User: A phenylalanine in the target's last helix is surrounded by hydrophobic side chains from a 77-residue minibinder. What else makes up this site? The target is a lipoprotein SmpA/OmlA domain-containing protein from Neisseriaceae.

Target sequence: MPSPISIGRTALLAGLVCHTAGCASLDTRMKRFVGKPIDAVIKSYGVEPTEGRVKSGNNRYAYLWRYTYYSYGGREYEGSSQNGPIITNYYSDVCYSQNQDRIFYTDNQGIIVDYYWQNSNKWRVNCRTHRIGRYFRRFL

Starting binder: DIYELAKYFPEDQELVIGLIKAYEKGVFPNDPELKDPEFKQDVISFIDGLIVKAEKQSDMEELLKILYQSRKQVANN

Structure prediction before any mutation:
């Protein structure tokens, strides 16, 4: 039975990524591609890389998939107005976009030898329209 | 069964169910509404948000397969 390799590194990575347990799961899924041709990632993700094949060193090429995704951040109180006895409270929805970059590194033969991923900071965007909701609800 | 996983998306539960059903019905490859480039991109961004959220969970492999395939079909429409 092989000894646990890098128990200290595993615990450190789990500690950092255990702020976000999903990051550990993504890391595991990307790690499974090591040793496979880059086309396996293209097939699995269903799209060509956002950027790649980019030389990143001797016998090393990088392929980037950038996922730009949307999230709802809740409602914020914006203020009130009063007209006689009527008080009106105003609220705004807050929405964000964020990038998740996934990079695979290959040798000259296109075999994956390493990987990296990161999340960007979020930035404010207009909340999306009800069109997405109407679209998917018609299949219920 | 697979629809039970929608409970992990409380703000989008109906939309996740609708997505799964659209996928099962084979809607995405030929849906003319997805020819609108702005709407196509909005749908891709929505699916990507579901993917990122699902990948935070270790027991979402069946849903992730559907999400990746749906993303592929929408992108290729």
């Amino acid at each position: 039975m092989p000894s646990p390799i890098s128990i200290g590194r595993t615990a450190l990575l789990a500690g950092l990524v255990c702020h976000t347990a999903g990051c550990a799961s993504l890391d595991t899924r990307m790690k499974r591609f090591v040793g496979k041709p880059i086309d396996a990632v293209i097939k699995s993700y269903g799209v060509e890389p956002t950027e790649g094949r980019v030389k990143s060193g001797n016998n090393r090429y990088a392929y980037l998939w950038r996922y730009t995704y949307y999230s709802y951040g809740g409602r914020e109180y914006e203020g009130s107005s009063q007209n006689g006895p009527i008080i009106t409270n105003y609220y705004s929805d807050v929405c964000y976009s964020q990038n998740q970059d996934r990079i695979f590194y290959t040798d000259n033969q296109g075999i994956i030898v390493d990987y990296y991923w990161q999340n960007s900071n979020k930035w404010r965007v207009n909340c999306r329209t009800h069109r997405i909701g109407r679209y998917f609800r018609r299949f219920l | 069964d697979i629809y039970e996983l929608a409970k992990y998306f409380p703000e989008d539960q109906e939309l996740v169910i609708g997505l799964i059903k659209a996928y099962e019905k084979g809607v995405f490859p030929n849906d003319p509404e997805l020819k609108d480039p702005e709407f196509k991109q909005d749908v891709i961004s929505f699916i990507d948000g579901l993917i990122v959220k699902a990948e935070k969970q270790s027991d979402m492999e069946e849903l992730l397969k559907i999400l990746y395939q749906s993303r592929k079909q929408v992108a290729n429409n």

Model: That residue, target Phe136, forms a hydrophobic patch with Ile132, Tyr135, Phe139 and Leu140, bordered by arginines. The binder also reaches a tyrosine-rich target strand and the region around target Arg29 and Arg102. All structures and binding effects here are computed, so experiments might show something different.

User: The first step combines E11K and E33R in the binder's loops. Glu11 grazes target Tyr72, while Glu33 lies against target Tyr135 and forms salt bridges with Arg131 and Arg138. Is complex formation favoured or disfavoured?

Model: Neither; predicted formation is about the same, so the start remains the parent sequence, the design that receives further edits. Arg33 keeps contact with target Tyr135 but sits beside positively charged Arg138. Both salt bridges go, as does binder Asp31's, suggesting that these charge pairs contribute little overall.

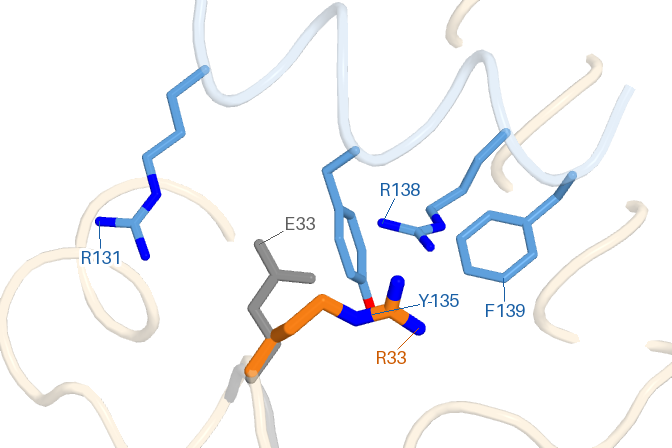
E33R, with the old side chain gray, the new one orange, and target Arg131, Tyr135, Arg138 and Phe139 blue. These views use one predicted model apiece and draw its polar contacts as dashes; the discussion ignores those that don't recur across predictions.

User: Binder Lys56 in helix 3 touches target Gly22. Binder Tyr68 in helix 4 contacts target Tyr45 and Tyr67 and hydrogen-bonds to Arg102. How do K56E and Y68R together affect the bound state?

Model: It is predicted to be greatly stabilised, and both edits enter the parent sequence. Glu56 only skims the target, while Arg68 rests on target Tyr45, near the like charge of Arg102. These contacts don't explain the gain, and neither edit can be credited alone.

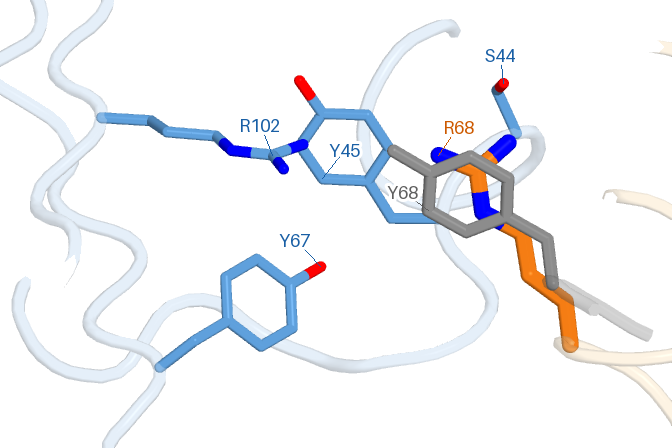
Y68R beside target Ser44, Tyr45, Tyr67 and Arg102.

User: Binder Phe46 in helix 3 sits against target Ile132 and Phe136. Does F46V undermine what the parent sequence does well?

Model: No, it keeps pace in the predictions, though it isn't adopted. Val46 reaches only target Ile132, and binder Glu14 loses its salt bridge to target Arg137. An aromatic ring seems dispensable here.

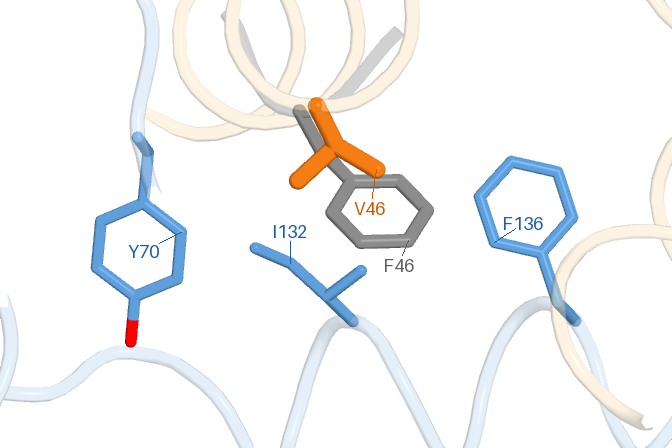
F46V with target Tyr70, Ile132 and Phe136.

User: Any binding benefit from R68F, replacing the binder arginine that leans on target Tyr45?

Model: None. It's a predicted liability, so Arg68 stays. Phe68 contacts target Tyr45 and Tyr67, much as the original tyrosine does, and removes a like-charge pairing. Arginine apparently suits this position better, for reasons the contacts don't reveal.

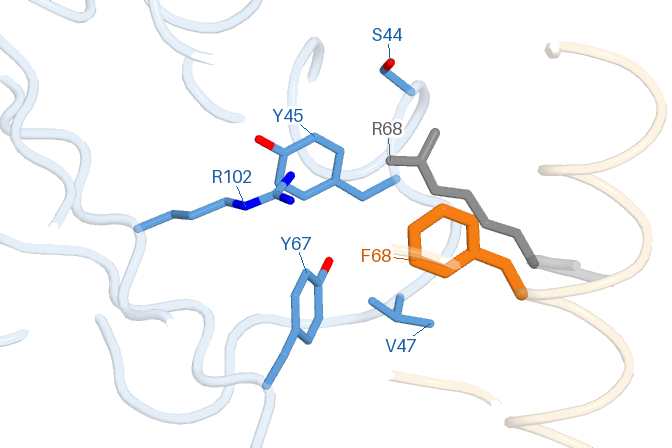
R68F near target Tyr45, Tyr67 and Arg102.

User: Binder Val52 in helix 3 nestles against target Tyr67, Tyr69 and Gln100. Does V52E favour or disfavour complex formation?

Model: Formation is strongly disfavoured in the model, and the edit is dropped. The binder shifts, leaving Glu52 just brushing target Gly22 and Arg29. A carboxylate is probably too costly to shield from water where valine fits against aromatic rings.

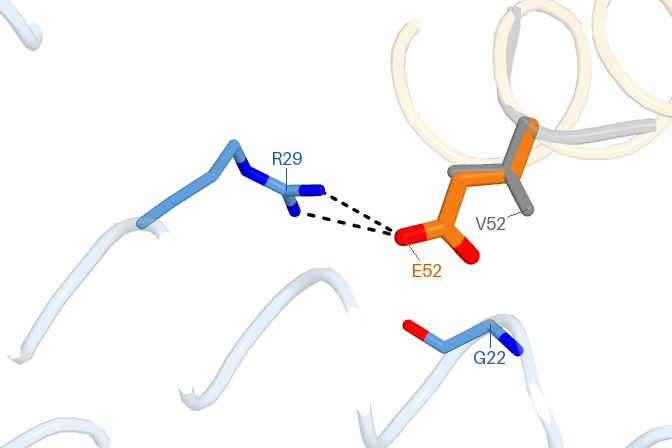
V52E near target Gly22 and Arg29, with the old binder laid onto the new pose.

User: Target Arg29 has a backbone hydrogen bond with binder loop residue Gln57 and a salt bridge with binder Glu61 in helix 4. What do Q57L and E61R do to the bound state?

Model: They are predicted to destabilise it and aren't kept. Neither new residue holds a steady target contact, although binder Glu55 gains a salt bridge to target Arg29. Losing two polar partners of that arginine is a plausible cause.

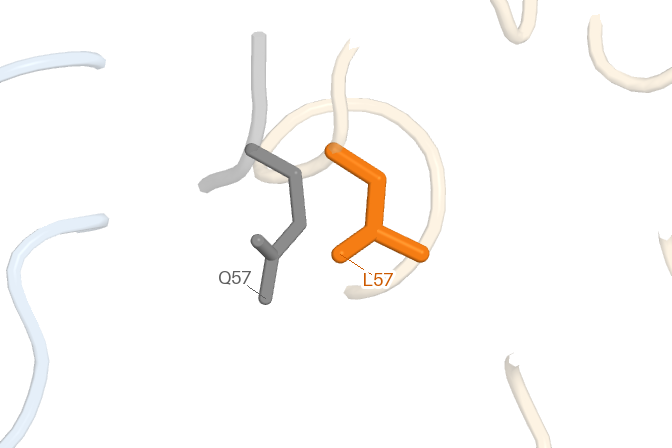
Q57L, with no target residue close enough to draw.

User: Binder Val27, in a loop, touches target Phe139. Binder Glu55 in helix 3 has backbone hydrogen bonds with target Leu26 and Arg29 and a salt bridge to Arg102. Do V27I and E55F undermine the parent sequence?

Model: Yes, severely by prediction, so both are discarded. Ile27 still touches target Phe139, but the binder shifts and Phe55 settles against target Ser44 and Tyr45. Losing the glutamate's polar network may be responsible, though the paired edits leave that open.

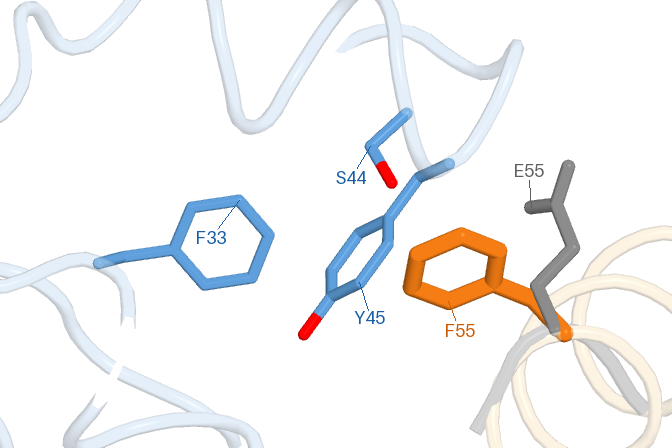
E55F with target Phe33, Ser44 and Tyr45, the old binder overlaid on the new pose.

User: Any benefit from L19K with E55L? Binder Leu19 in helix 2 contacts target Phe136, and binder Glu55 has that same polar network.

Model: None. The pair is a large predicted liability and is set aside. No reliable bound arrangement emerges, so the new contacts are unknown. Either a charge beside the hydrophobic patch or the missing glutamate could be to blame.

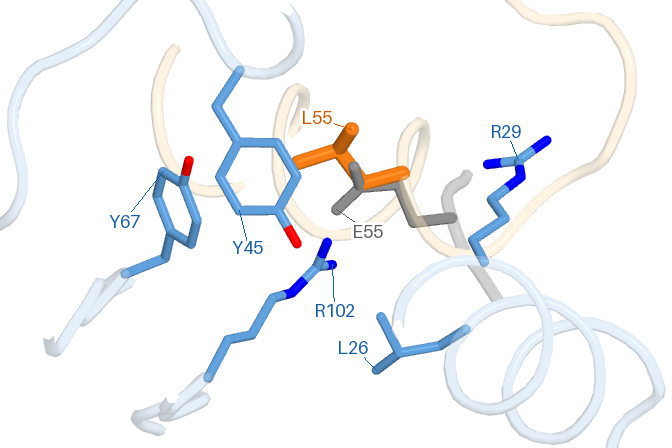
E55L with target Leu26, Arg29, Tyr45, Tyr67 and Arg102.

User: Binder Ser45 in helix 3 shares a backbone-to-backbone hydrogen bond with target Tyr70. Is complex formation favoured or disfavoured by S45H?

Model: Favoured, according to the prediction, and S45H joins the parent sequence. His45 lies against target Thr68 and Tyr70. Binder Asp42 gains a hydrogen bond to that tyrosine, and binder Glu38 a salt bridge to target Arg128. The imidazole ring likely covers strand surface that serine is too small to reach.

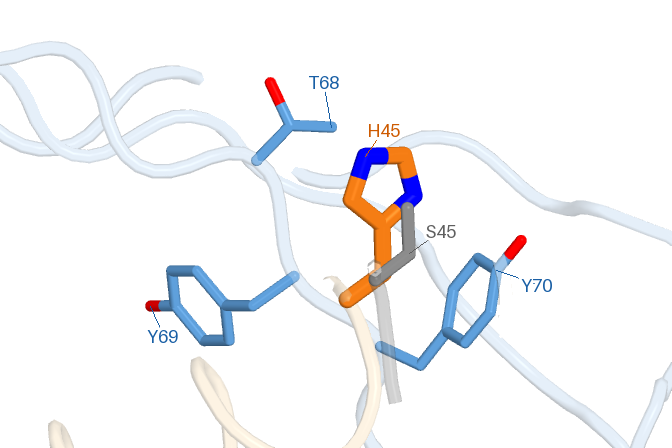
S45H beside target Thr68, Tyr69 and Tyr70.

User: Binder Leu64 in helix 4 makes only glancing contact with target Arg29. How would you characterise the impact of L64Y?

Model: The modelled bound state is greatly destabilised, so leucine stays. Tyr64 hardly reaches target Ser44 and Tyr45, and binder Glu55 stops resting against target Arg29. The bulkier ring may disturb this corner while offering little contact in return.

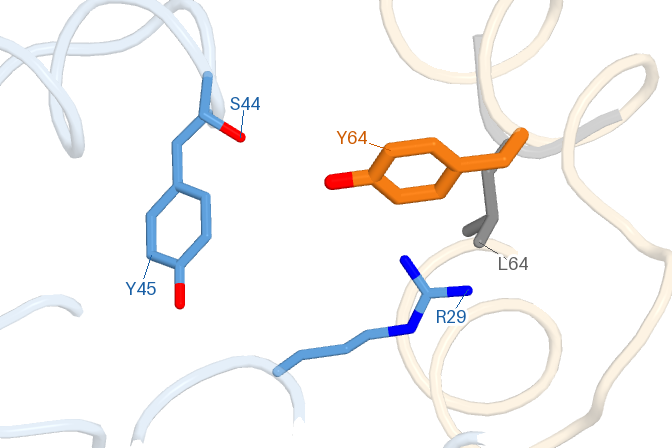
L64Y near target Arg29, Ser44 and Tyr45.

User: Returning to binder Phe46, against target Ile132 and Phe136, does F46M undermine the parent sequence?

Model: No, predicted binding holds level, and the parent sequence is unchanged. Met46 touches both target residues, although binder Glu14 and Leu15 lose contact with target Arg137. Together with valine, this suggests that several hydrophobic shapes can serve here.

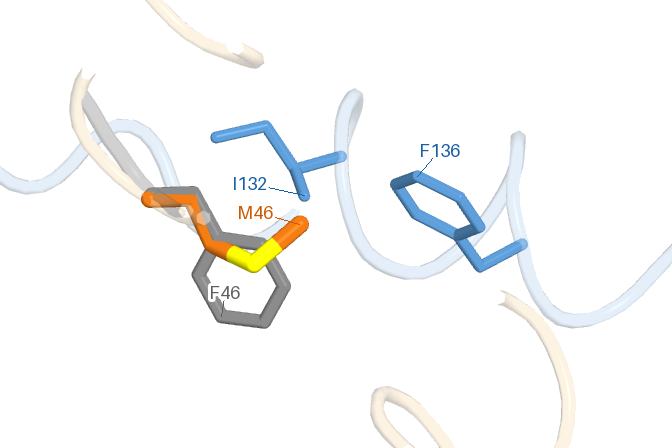
F46M with target Ile132 and Phe136.

User: Binder loop residue Asp31 touches and hydrogen-bonds to target Tyr135, and pairs with Arg138. Any binding benefit from D31W?

Model: None; it's a computed liability and is left behind. Trp31 contacts target Tyr135 and Phe136, while binder Leu34 and Leu15 lose their respective contacts with those rings. The large indole may crowd out existing packing.

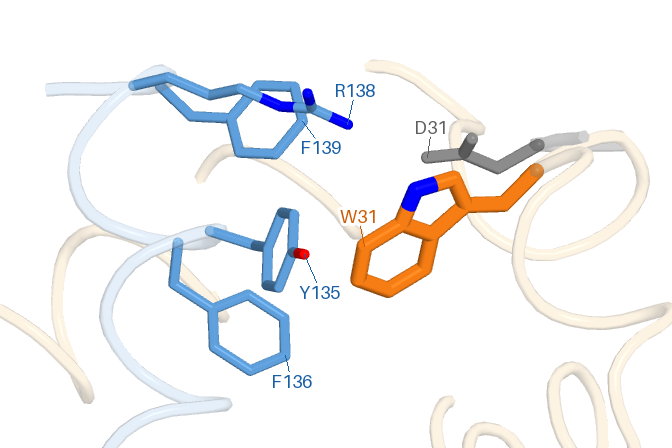
D31W beside target Tyr135, Phe136, Arg138 and Phe139.

User: D31P replaces the same partner of target Tyr135 and Arg138. Is complex formation favoured or disfavoured?

Model: Neither; it is predicted to be essentially unaffected, and Asp31 remains. Pro31 scarcely meets target Tyr135, so the aspartate's polar bonds look dispensable. That points to bulk as tryptophan's likelier problem, though binder Leu15 loses target Phe136 with either edit, so that loss alone can't explain it.

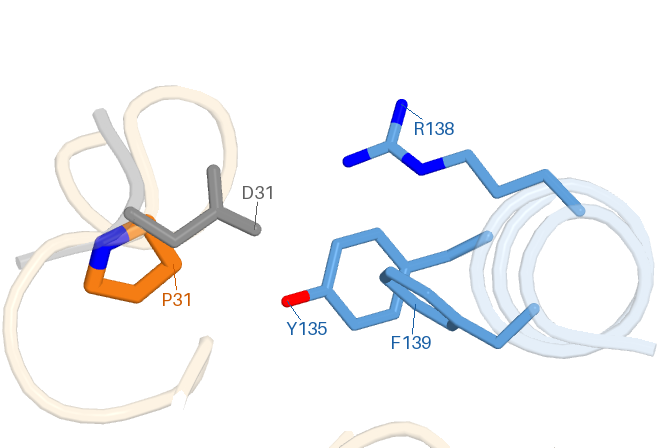
D31P near target Tyr135, Arg138 and Phe139.

User: Binder Glu56 currently has no steady target contact, and binder Glu61 pairs with target Arg29. How does the bound state respond to E56N with E61D?

Model: It is strongly destabilised in the prediction, so both glutamates stay. Asn56 touches target Gly22 and bonds to its backbone, while Asp61 keeps the salt bridge. The contacts don't account for the drop; the lost charge or the shorter side chains might matter.

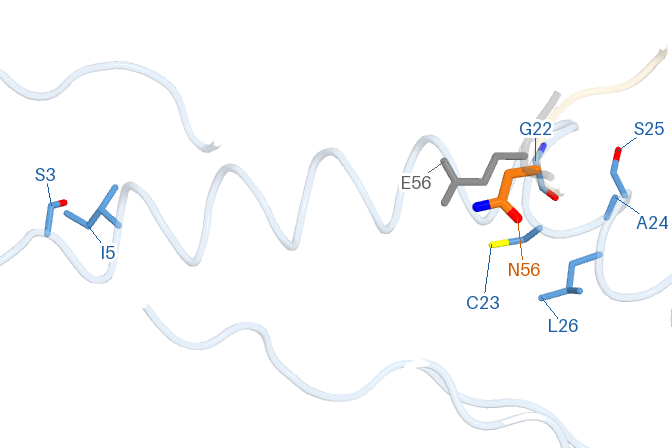
E56N with target Gly22, Cys23, Ala24, Ser25 and Leu26.

User: Binder Arg71 in helix 4 only brushes target Val47. Does R71Q undermine the parent sequence?

Model: Yes, the computed loss is large, and arginine is retained. Gln71 has no lasting target contact, and the binder shifts, separating its Glu38 from target Arg128 and its Asp42 from target Tyr70. Arg71 may support the binder's fold or orientation, since its own contact explains little.

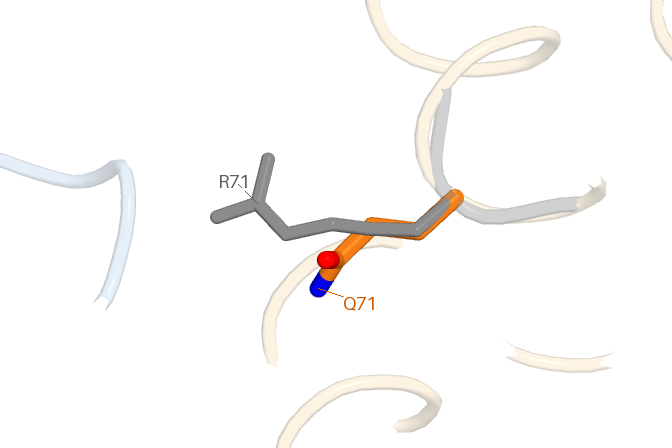
R71Q, with the old binder laid onto the new pose and no target residue near enough to draw.

User: Binder Val43 in helix 3 touches target Phe136. Any binding benefit from V43L?

Model: Yes, a predicted benefit, and V43L enters the parent sequence. Leu43 reaches both target Tyr135 and Phe136, although a few contacts disappear, including binder Leu34's with that tyrosine. The extra carbon probably fills the space beside the two rings better.

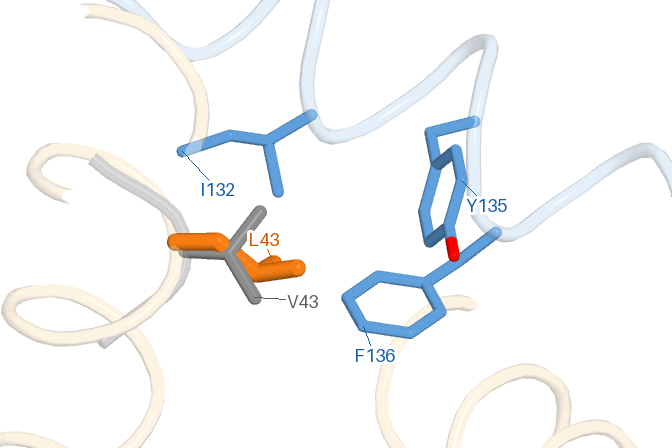
V43L with target Ile132, Tyr135 and Phe136.

User: Binder Lys65 in helix 4 makes no persistent target contact. Does K65S favour or disfavour complex formation?

Model: The model disfavours it, so lysine stays. Ser65 also lacks a steady target partner, and binder His45 loses a hydrogen bond to the backbone of target Thr68. The effect is presumably indirect, perhaps through serine's weaker tendency to form helices.

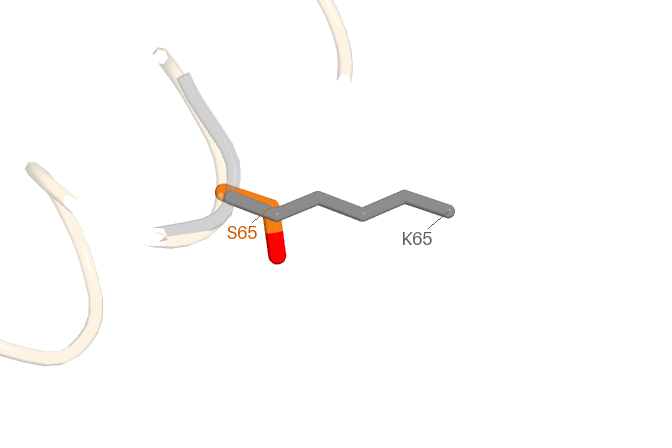
K65S, with no target residue within drawing range.

User: In helix 3, binder Asp48 rests on target Tyr67, and binder Val52 on target Tyr69 and Gln100. What is the impact of D48L with V52W on the bound state?

Model: It is predicted to be greatly destabilised, and neither edit is kept. Leu48 meets target Tyr45, and Trp52 contacts target Arg29, Tyr45, Tyr67 and Arg102. Meanwhile, binder Asp42 loses target Tyr70 and binder Leu15 loses target Phe136. The added bulk may buy local contact at the expense of the wider fit.

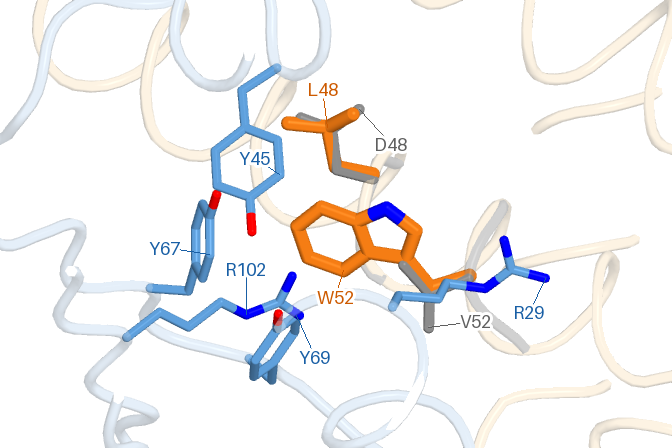
V52W and D48L with target Arg29, Tyr45, Tyr67, Tyr69 and Arg102, the old binder overlaid on the new pose.

User: Which design comes out best overall?

Model: The one carrying V43L, S45H, K56E and Y68R. Its predicted binding is far better than the start's, and its interface is modelled with confidence.

Final binder: DIYELAKYFPEDQELVIGLIKAYEKGVFPNDPELKDPEFKQDLIHFIDGLIVKAEEQSDMEELLKILRQSRKQVANN

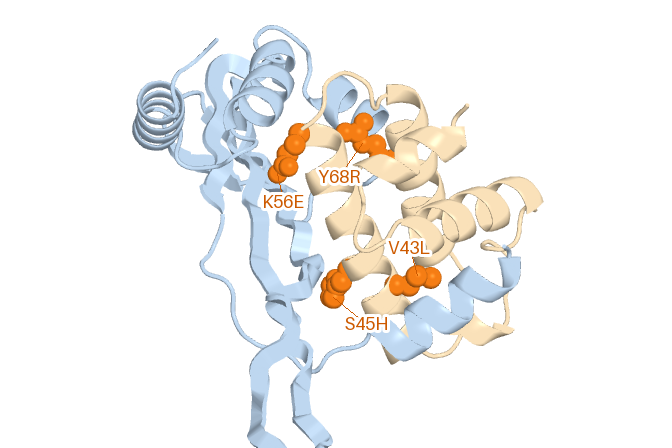
The whole final complex, with the target pale blue, the binder pale orange and the side chains that differ from the start as orange spheres.

User: What does this target want from a binder?

Model: The predictions favour hydrophobic cover over the patch around target Phe136, supplied by binder Leu15, Leu19, Phe28, Phe39, Leu43 and Phe46. Leucine beats valine at binder position 43, while 46 also accepts valine or methionine. Along the target's tyrosine-rich strand, they favour histidine at binder position 45 and a compact valine at 52.

Near target Arg29 and Arg102, the favoured binder keeps Glu55, Gln57 and Glu61 as polar partners and combines Glu56 with Arg68, although most of that evidence comes from paired edits. The salt bridges of binder Asp31 and Glu33 appear more negotiable.

The predictions argue against a negative charge at binder position 52, tryptophan at 31, tyrosine at 64, phenylalanine at 68 and, less certainly, hydrophobic residues at 55 or extra bulk at 48 and 52. They also favour keeping binder Lys65 and Arg71, so a residue with little target contact isn't necessarily free to change.